# Substitutions in a nanobody designed against a YolD-like protein

The target is the YolD-like protein of Paenibacillus larvae.

Target sequence: MDKNKDQTDHFFESTALTPELTKQILDKLQFEKLRRKKAIVTLHDQGLMHKAITESYRIHRPITLLIRLQTGETAEITGVVTGINQVLERIRMLHLNGMEWVPKDRIIGIKMELIS

Starting nanobody, numbered sequentially along the chain: EVQLVESGGGVVQPGGSLRLSCAASGFTFSDHSMYWYRQAAGIERELIAAILFDGFIFYVDSVKGRFTISRDNSENTMYLQMNSLRAEDTGLYYCATDELRGFIGLRFYWGQGTLVTVSS

Modelled complex:
């Protein structure tokens, strides 16, 4: 399902967000916000970051992006990847405050909980 | 060359069990997330279970509690233990893994599929 398909040739995929799926994702994000986590690792390696992004997209796993702002400061976005545009090199994040596209070159790390 | 070969499909009565295998070669198996998809007649392939590169395990609601995904890195093999099978579980079962290339490789490598038929 690709609700954003257009007339240009593209390598673009997105999650078809029904109201039910959106609620499921947002509930998961609210739970993750409140849950005490055991150990957090920050990924900086591009290959590992790609795996984390792809897996968030495929199974709706919450991740936290570390994003460099134009001010030089680092900000965090916790959400689920719901779209990937390979031509524009951007990913779409659904988070508790909305949905936004994030350019790949602004992502400097990804926080994930270690699985034991 | 990456290869994925599924086996273990067959015909089983409702309530029965099957164990599927996915033998992998051509890549460092332990570094890859592995996925099971299924396809019923006339329907697109659907993700049903995953075991990720960091050990995280995922199931869709319709199989949770009945199916168990696992892997044996020493044998380069992923498994799907399917219990309490229902008619709606009938379909072609595929294993998959991501083609790992920067941002541009959202393609899967796919196996050929193994058929599971649940009928009385």
């Amino acid at each position: 399902m690709d609700k954003n398909k257009d007339q240009t040739d593209h390598f673009f995929e997105s999650t078809a967000l029904t109201p039910e799926l959106t609620k499921q994702i947002l509930d998961k994000l609210q739970f993750e916000k409140l849950r005490r986590k055991k150990a957090i690792v920050t990924l900086h390696d591009q290959g590992l970051m790609h795996k984390a992004i792809t897996e968030s997209y495929r199974i709706h796993r919450p991740i936290t992006l570390l994003i460099r702002l134009q001010t030089g400061e680092t900000a965090e976005i916790t959400g689920v990847v719901t779209g990937i545009n390979q031509v524009l090199e951007r990913i779409r994040m659904l988070h508790l405050n909305g949905m936004e596209w994030v350019p790949k070159d602004r992502i400097i790390g990804i926080k994930m909980e270690l699985i034991s | 060359e990456v290869q994925l070969v599924e086996s273990g499909g067959g015909v089983v009565q409702p309530g029965g069990s099957l164990r599927l295998s996915c033998a992998a070669s051509g890549f460092t198996f332990s570094d890859h997330s592995m996925y099971w998809y299924r396809q019923a007649a006339g329907i697109e392939r659907e993700l049903i279970a995953a075991i990720l590169f960091d050990g995280f395990i995922f199931y869709v609601d319709s199989v949770k509690g009945r199916f168990t995904i696992s892997r044996d890195n020493s044998e380069n093999t992923m498994y799907l233990q399917m219990n309490s099978l229902r008619a709606e579980d009938t379909g072609l079962y595929y294993c998959a893994t991501d083609e790992l290339r920067g941002f541009i490789g959202l393609r899967f490598y796919w196996g050929q599929g193994t058929l599971v038929t649940v009928s009385s």

All structures and binding outcomes described here are computed predictions, not measurements.

## Contacts around target residues 51 to 61

The first mutant, D98W, replaces a CDR3 aspartate that forms a salt bridge with target R58. Predicted affinity falls, and the starting nanobody remains the working design. The mutant cannot be placed reliably on the target. A likely reason is that tryptophan removes the charge that complements the arginine while adding considerable bulk.

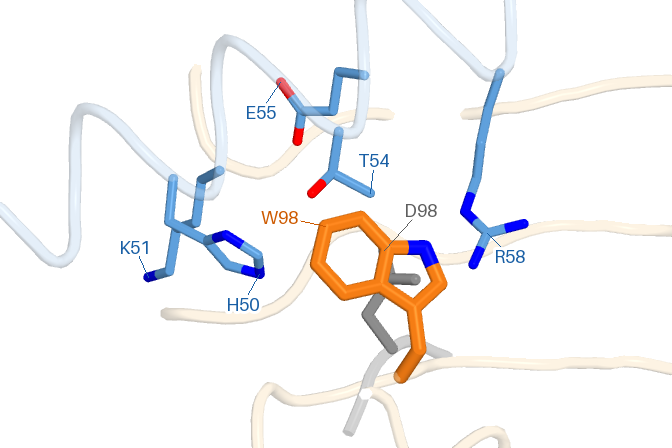
D98W overlaid on the earlier pose, with the old side chain gray, the new one orange, and target residues including E55 and R58 blue. In every panel, a dashed line is a polar contact in that particular model; the description keeps to bonds found in a majority of the models.

F53Y/F56Y adds hydroxyls to two CDR2 rings. Binder F53 lies against target L48, K51 and E55, and binder F56 against target I59, R61 and I115. The pair is predicted to strengthen binding greatly and becomes the working design. Y53 stays on target K51 and E55, and Y56 keeps its predecessor's partners. Binder D54 no longer sits close to target E55, so reduced repulsion may contribute, although neither tyrosine can be credited alone.

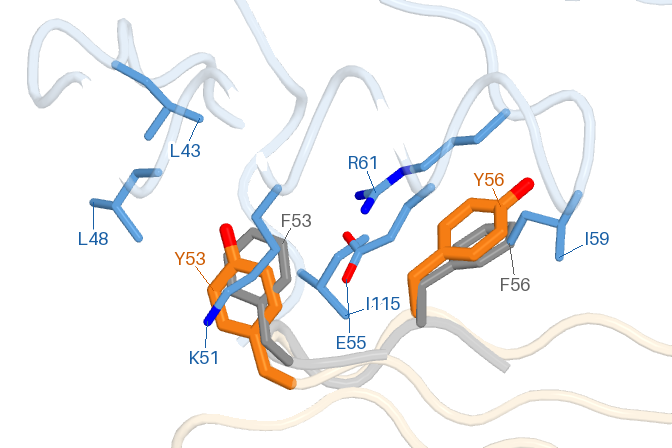
F53Y/F56Y with target K51, E55, I59, R61 and I115.

D54Q puts a longer, neutral amide in place of the aspartate paired with target R61. Predicted affinity decreases sharply, so D54 is retained. No dependable binding geometry emerges, which suggests that the salt bridge helps anchor CDR2.

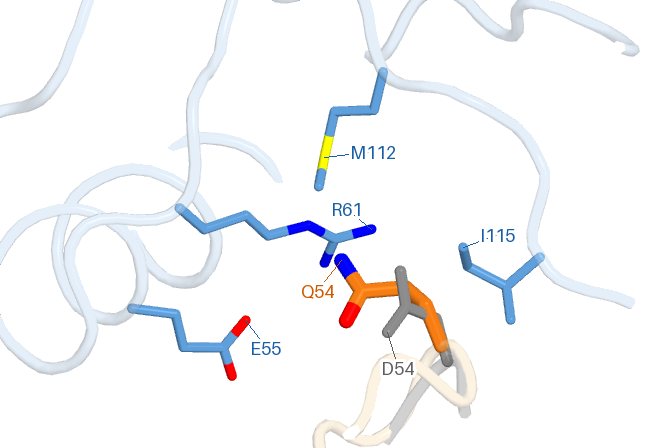
D54Q overlaid on the earlier pose, near target E55, R61 and I115.

## The CDR3 tip

F103W enlarges a ring that rests on target H50 and K104, at a position whose backbone hydrogen-bonds to that histidine. The substitution is predicted to stabilize the complex and is carried forward. W103 preserves these contacts and also reaches target Q86, E89, R90 and I91. The larger indole plausibly covers more surface in this pose.

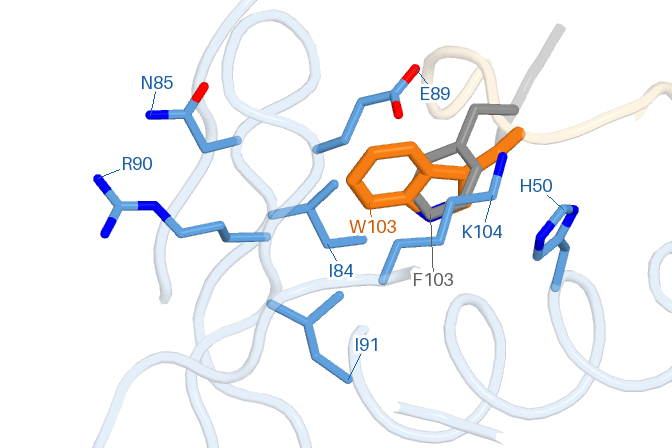
F103W among target H50, E89, R90, I91 and K104.

G102T/G105E gives side chains to two nearby glycines. G102 only grazes target H50, and G105 has no consistent partner. The mutant is predicted to weaken binding and is set aside. Neither new residue engages the target steadily, and the pose shifts: binder D31, W103 and L106 lose contact with target K51, Q86 and Y57, respectively. One or both glycines may permit a loop shape that larger residues disfavor.

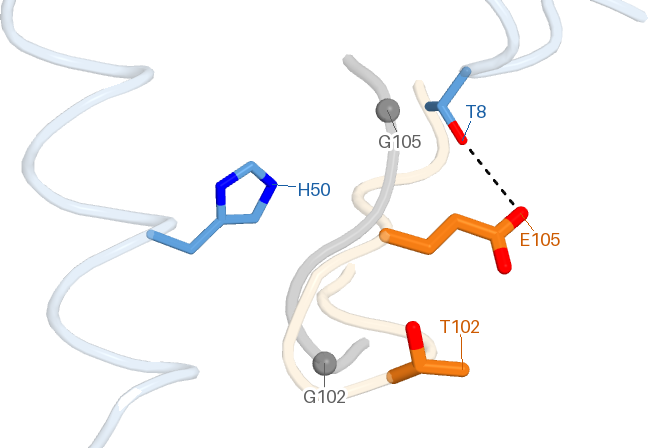
G102T/G105E near target T8 and H50, with the old binder overlaid on the new pose.

## Contacts across the CDR loops

Y56R/F58D/R107P alters two loops. Binder Y56 covers target I59, R61 and I115, binder F58 also meets target I59, and binder R107 touches target T8. The combination is predicted to be very harmful and is not kept. Its placement is uncertain, but charged residues probably make poor partners for the isoleucine, R56 could repel target R61, and proline could distort CDR3.

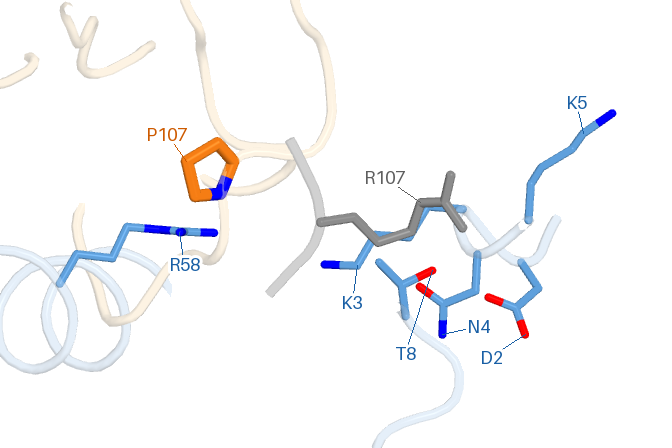
R107P overlaid on the earlier pose, with target K5, T8 and R58.

In Y53K/W103S, the residues replaced are the tyrosine beside target K51 and E55 and the tryptophan contacting target H50, I91, K104 and their neighbors. Predicted affinity falls steeply, leaving the working design unchanged. No well-defined complex results. Serine probably leaves the indole's space unfilled, while lysine would bring a like charge toward target K51.

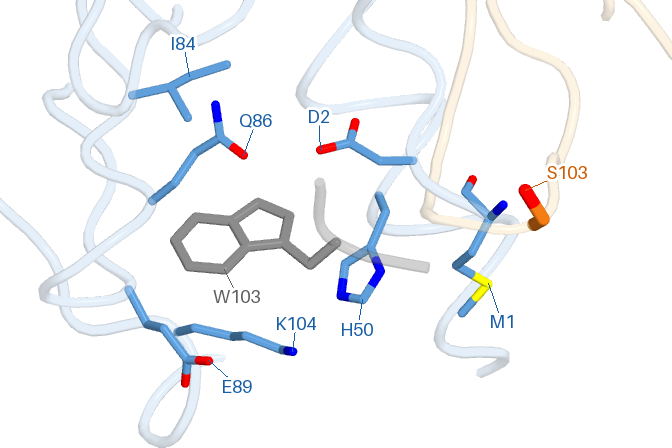
W103S overlaid on the earlier pose, with target H50, Q86, E89 and K104.

S33L/W103K changes the same tryptophan along with a CDR1 serine that hydrogen-bonds to target E55. This mutant is predicted to destabilize the complex severely and is discarded. Its contacts cannot be assigned with confidence. Leucine lacks the serine hydroxyl, and lysine may be repelled by target K104, so either substitution could be responsible.

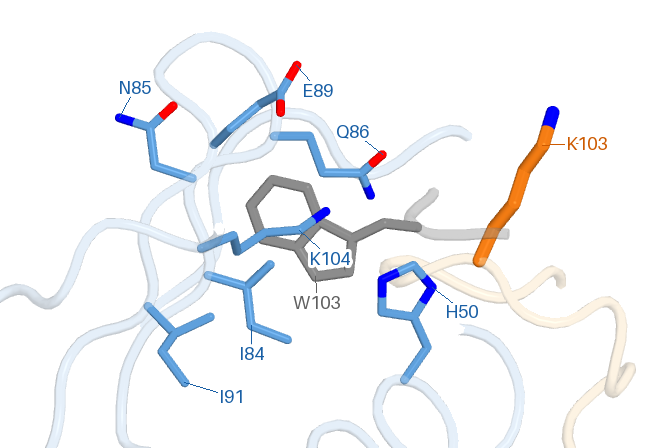
W103K with target H50, E89, I91 and K104.

L52T/Y53T/F108T introduces three threonines. Binder L52 touches target E55, I59 and R61, binder Y53 lies along target K51 and E55, and binder F108 leans on target R58. Predicted affinity rises, and all three enter the working design. T52 still touches target E55, while T53 and T108 hydrogen-bond to target K51 and R58, respectively. That arginine also gains a hydrogen bond from binder Y37 and loses one to the backbone of binder L106. Small polar side chains appear to suit this charged helix, though their separate effects are unresolved.

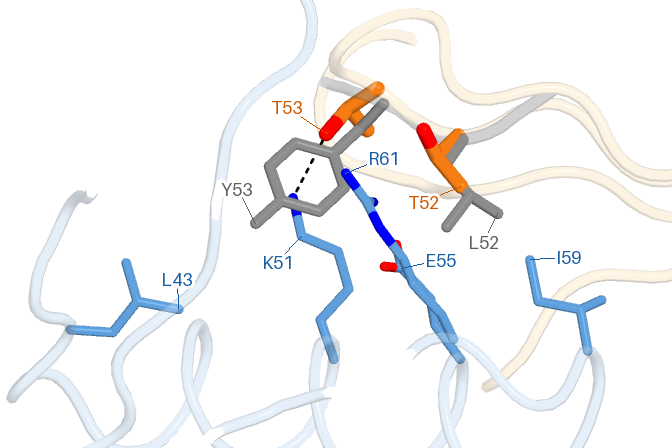
L52T and Y53T beside target K51, E55, I59 and R61.

G55I/L100D replaces a glycine that skims target I115 and a leucine that rests on target K51 and bonds through its backbone to target H50. The pair is predicted to weaken binding substantially and is dropped. I55 adds little contact. D100 forms a salt bridge with target K51, but binder T53 loses its hydrogen bond to that lysine, and binder D98 and I104 lose packing against target R58 and I84. The new charge pair may not repay the cost of desolvating aspartate and disturbing its neighbors.

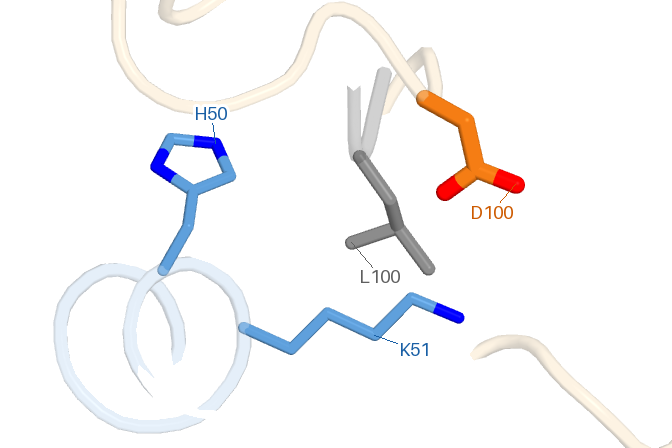
L100D beside target H50 and K51.

T53S/F58Y trims the threonine bonded to target K51 and adds a hydroxyl to the ring on target I59. Predicted affinity is essentially unchanged, and the working design stays as it is. Both interactions survive, suggesting that the hydroxyl at binder position 53 and the ring at 58 are the relevant features. Elsewhere, binder Y56 gains a hydrogen bond to target K28, perhaps offset by lost packing.

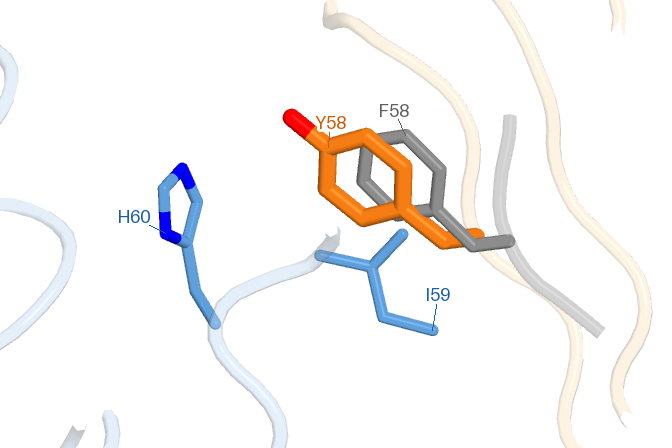
F58Y next to target I59 and H60.

## CDR3 and CDR1 around target H50 and E55

E99Q/W103L/I104F falls within CDR3. Binder E99 makes only marginal contact with target H50, binder W103 now sits against target I53, K104 and I107, and binder I104 meets target I84 and E89. Predicted affinity decreases greatly, and the mutant is rejected. Without a reliable pose the cause is unclear, although loss of the aromatic ring at binder position 103 would fit the serine and lysine mutants.

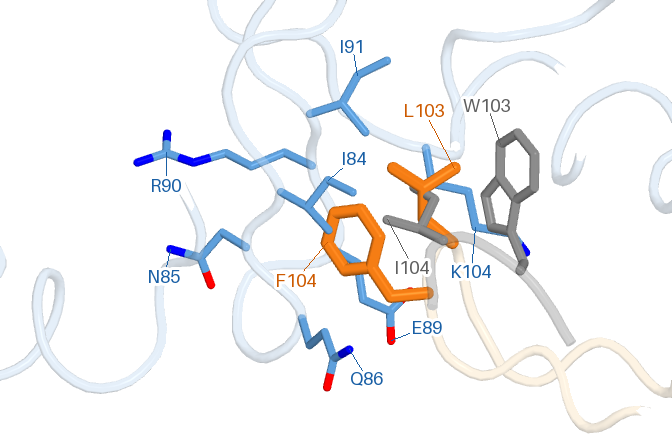
W103L and I104F with target I84, E89, I91 and K104.

W103F alone returns phenylalanine to the site bordered by target I53, K104 and I107. The substitution is predicted to be harmless but offers no gain, so W103 stays. F103 reaches the same residues. Tryptophan's earlier advantage thus seems to depend on context, with either ring serving in the present arrangement.

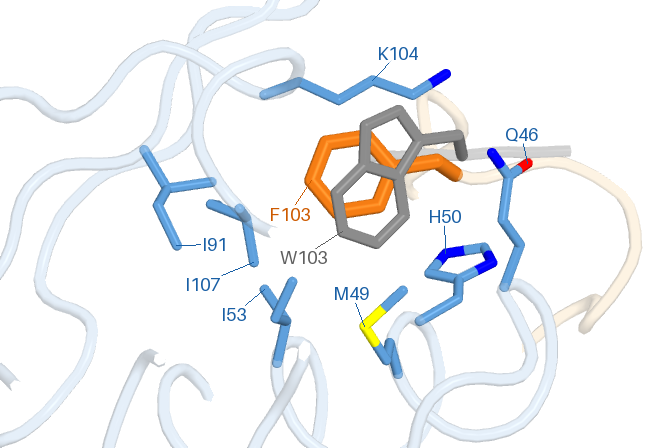
W103F among target H50, I53, K104 and I107.

S33E/E99H exchanges the serine that touches and hydrogen-bonds to target E55, together with the glutamate at the edge of target H50. The pair is predicted to be strongly harmful and is not adopted. The nanobody finds no convincing placement. Repulsion between E33 and target E55 is plausible, and crowding would fit both this and the leucine mutant, but neither isolates position 33.

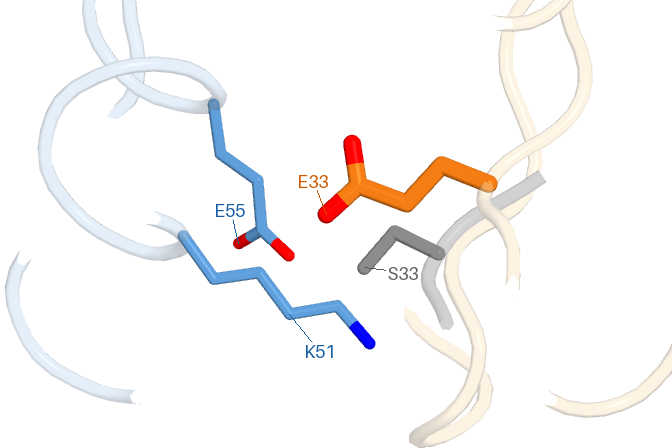
S33E near target K51 and E55.

## CDR3 and the target's N-terminal segment

I104F/L106F makes two aliphatic residues aromatic. Binder I104 contacts target I84 and E89, and binder L106 contacts target E13, T54, Y57 and I84. Predicted affinity increases, and this mutant becomes the working design. F104 fits among target I53, E89, R90, I91 and K104, with backbone hydrogen bonds to target H50 and Q86. F106 lies against target H10, T54, Y57 and I84 and pairs its backbone with that of H10. The rings probably fill this region more completely. I104F also appeared in a rejected triple mutant, so its effect evidently has to be judged with its companions.

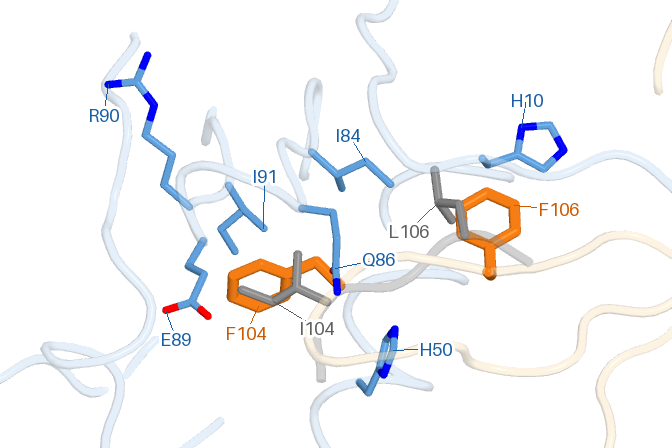
I104F/L106F with target H10, H50, I84, Q86 and I91.

R101Y/F106I replaces an arginine resting on target F11 and the phenylalanine lying among target H10, T54, Y57 and I84. Predicted affinity holds roughly level, and neither substitution is taken up. Y101 makes only glancing contacts, while I106 keeps the backbone bond to target H10 and the packing on H10 and T54. New hydrogen bonds from binder G102 and W103 to target Q46 may compensate for the contacts lost.

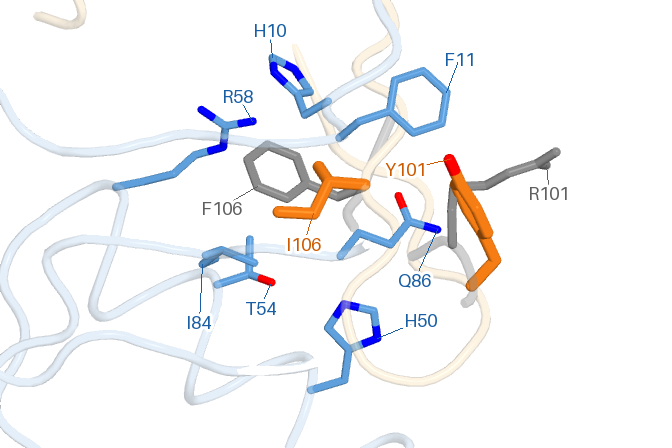
R101Y/F106I with target H10, F11, H50 and T54.

T52S/F106V/R107E changes that same phenylalanine, the threonine against target E55, and an arginine that touches target Q7 and forms a salt bridge with target D9. The mutant is predicted to destabilize the complex markedly and is not retained. S52 and V106 merely brush the target, the backbone bond to target H10 disappears, and E107 has no stable partner. Charge reversal near target D9 and reduced packing are both likely contributors.

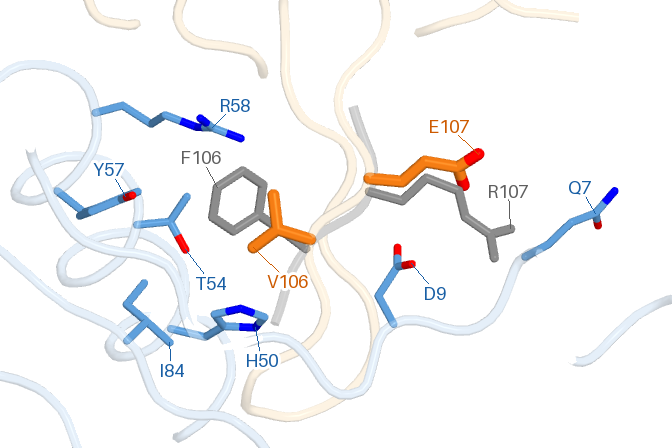
F106V and R107E with target Q7, D9, T54, Y57 and I84.

## The whole interface

The best design carries L52T/F53T/F56Y/F103W/I104F/L106F/F108T relative to the start. It is predicted to bind far more strongly, and its interface is modelled with confidence.

Final sequence: EVQLVESGGGVVQPGGSLRLSCAASGFTFSDHSMYWYRQAAGIERELIAAITTDGYIFYVDSVKGRFTISRDNSENTMYLQMNSLRAEDTGLYYCATDELRGWFGFRTYWGQGTLVTVSS

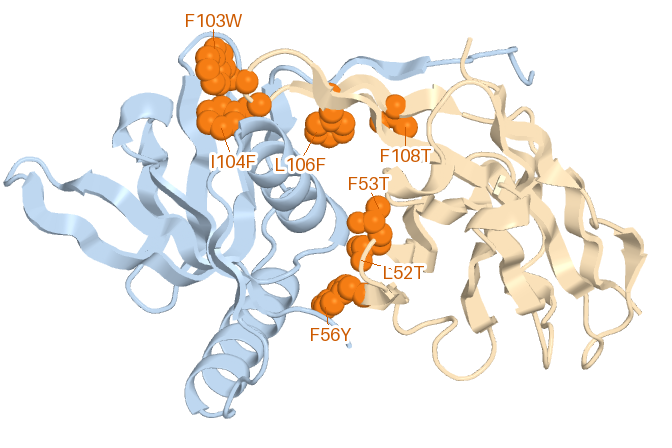
The final complex, with the target pale blue, the binder pale orange, and side chains that differ from the start as orange spheres.

Along the target's charged helix and the adjoining loop, the predictions favor aspartates at binder positions 54 and 98, paired with target R61 and R58. Single substitutions support both. Evidence from combined substitutions favors small hydroxyl residues at binder positions 33, 52, 53 and 108, facing target E55, K51 and R58, and aromatic rings at binder positions 56 and 58 over target I59.

In CDR3, the predictions favor tryptophan or phenylalanine at 103 and phenylalanines at 104 and 106, although isoleucine at 106 is tolerated alongside R101Y. They also favor keeping binder L100, the glycines at 102 and 105, and R107 opposite target D9. Changes to avoid, mostly inferred from combined mutants, are breaking the established salt bridges, enlarging S33 or the CDR3 glycines, and exchanging the rings at 56, 58 or 103 for small or charged side chains.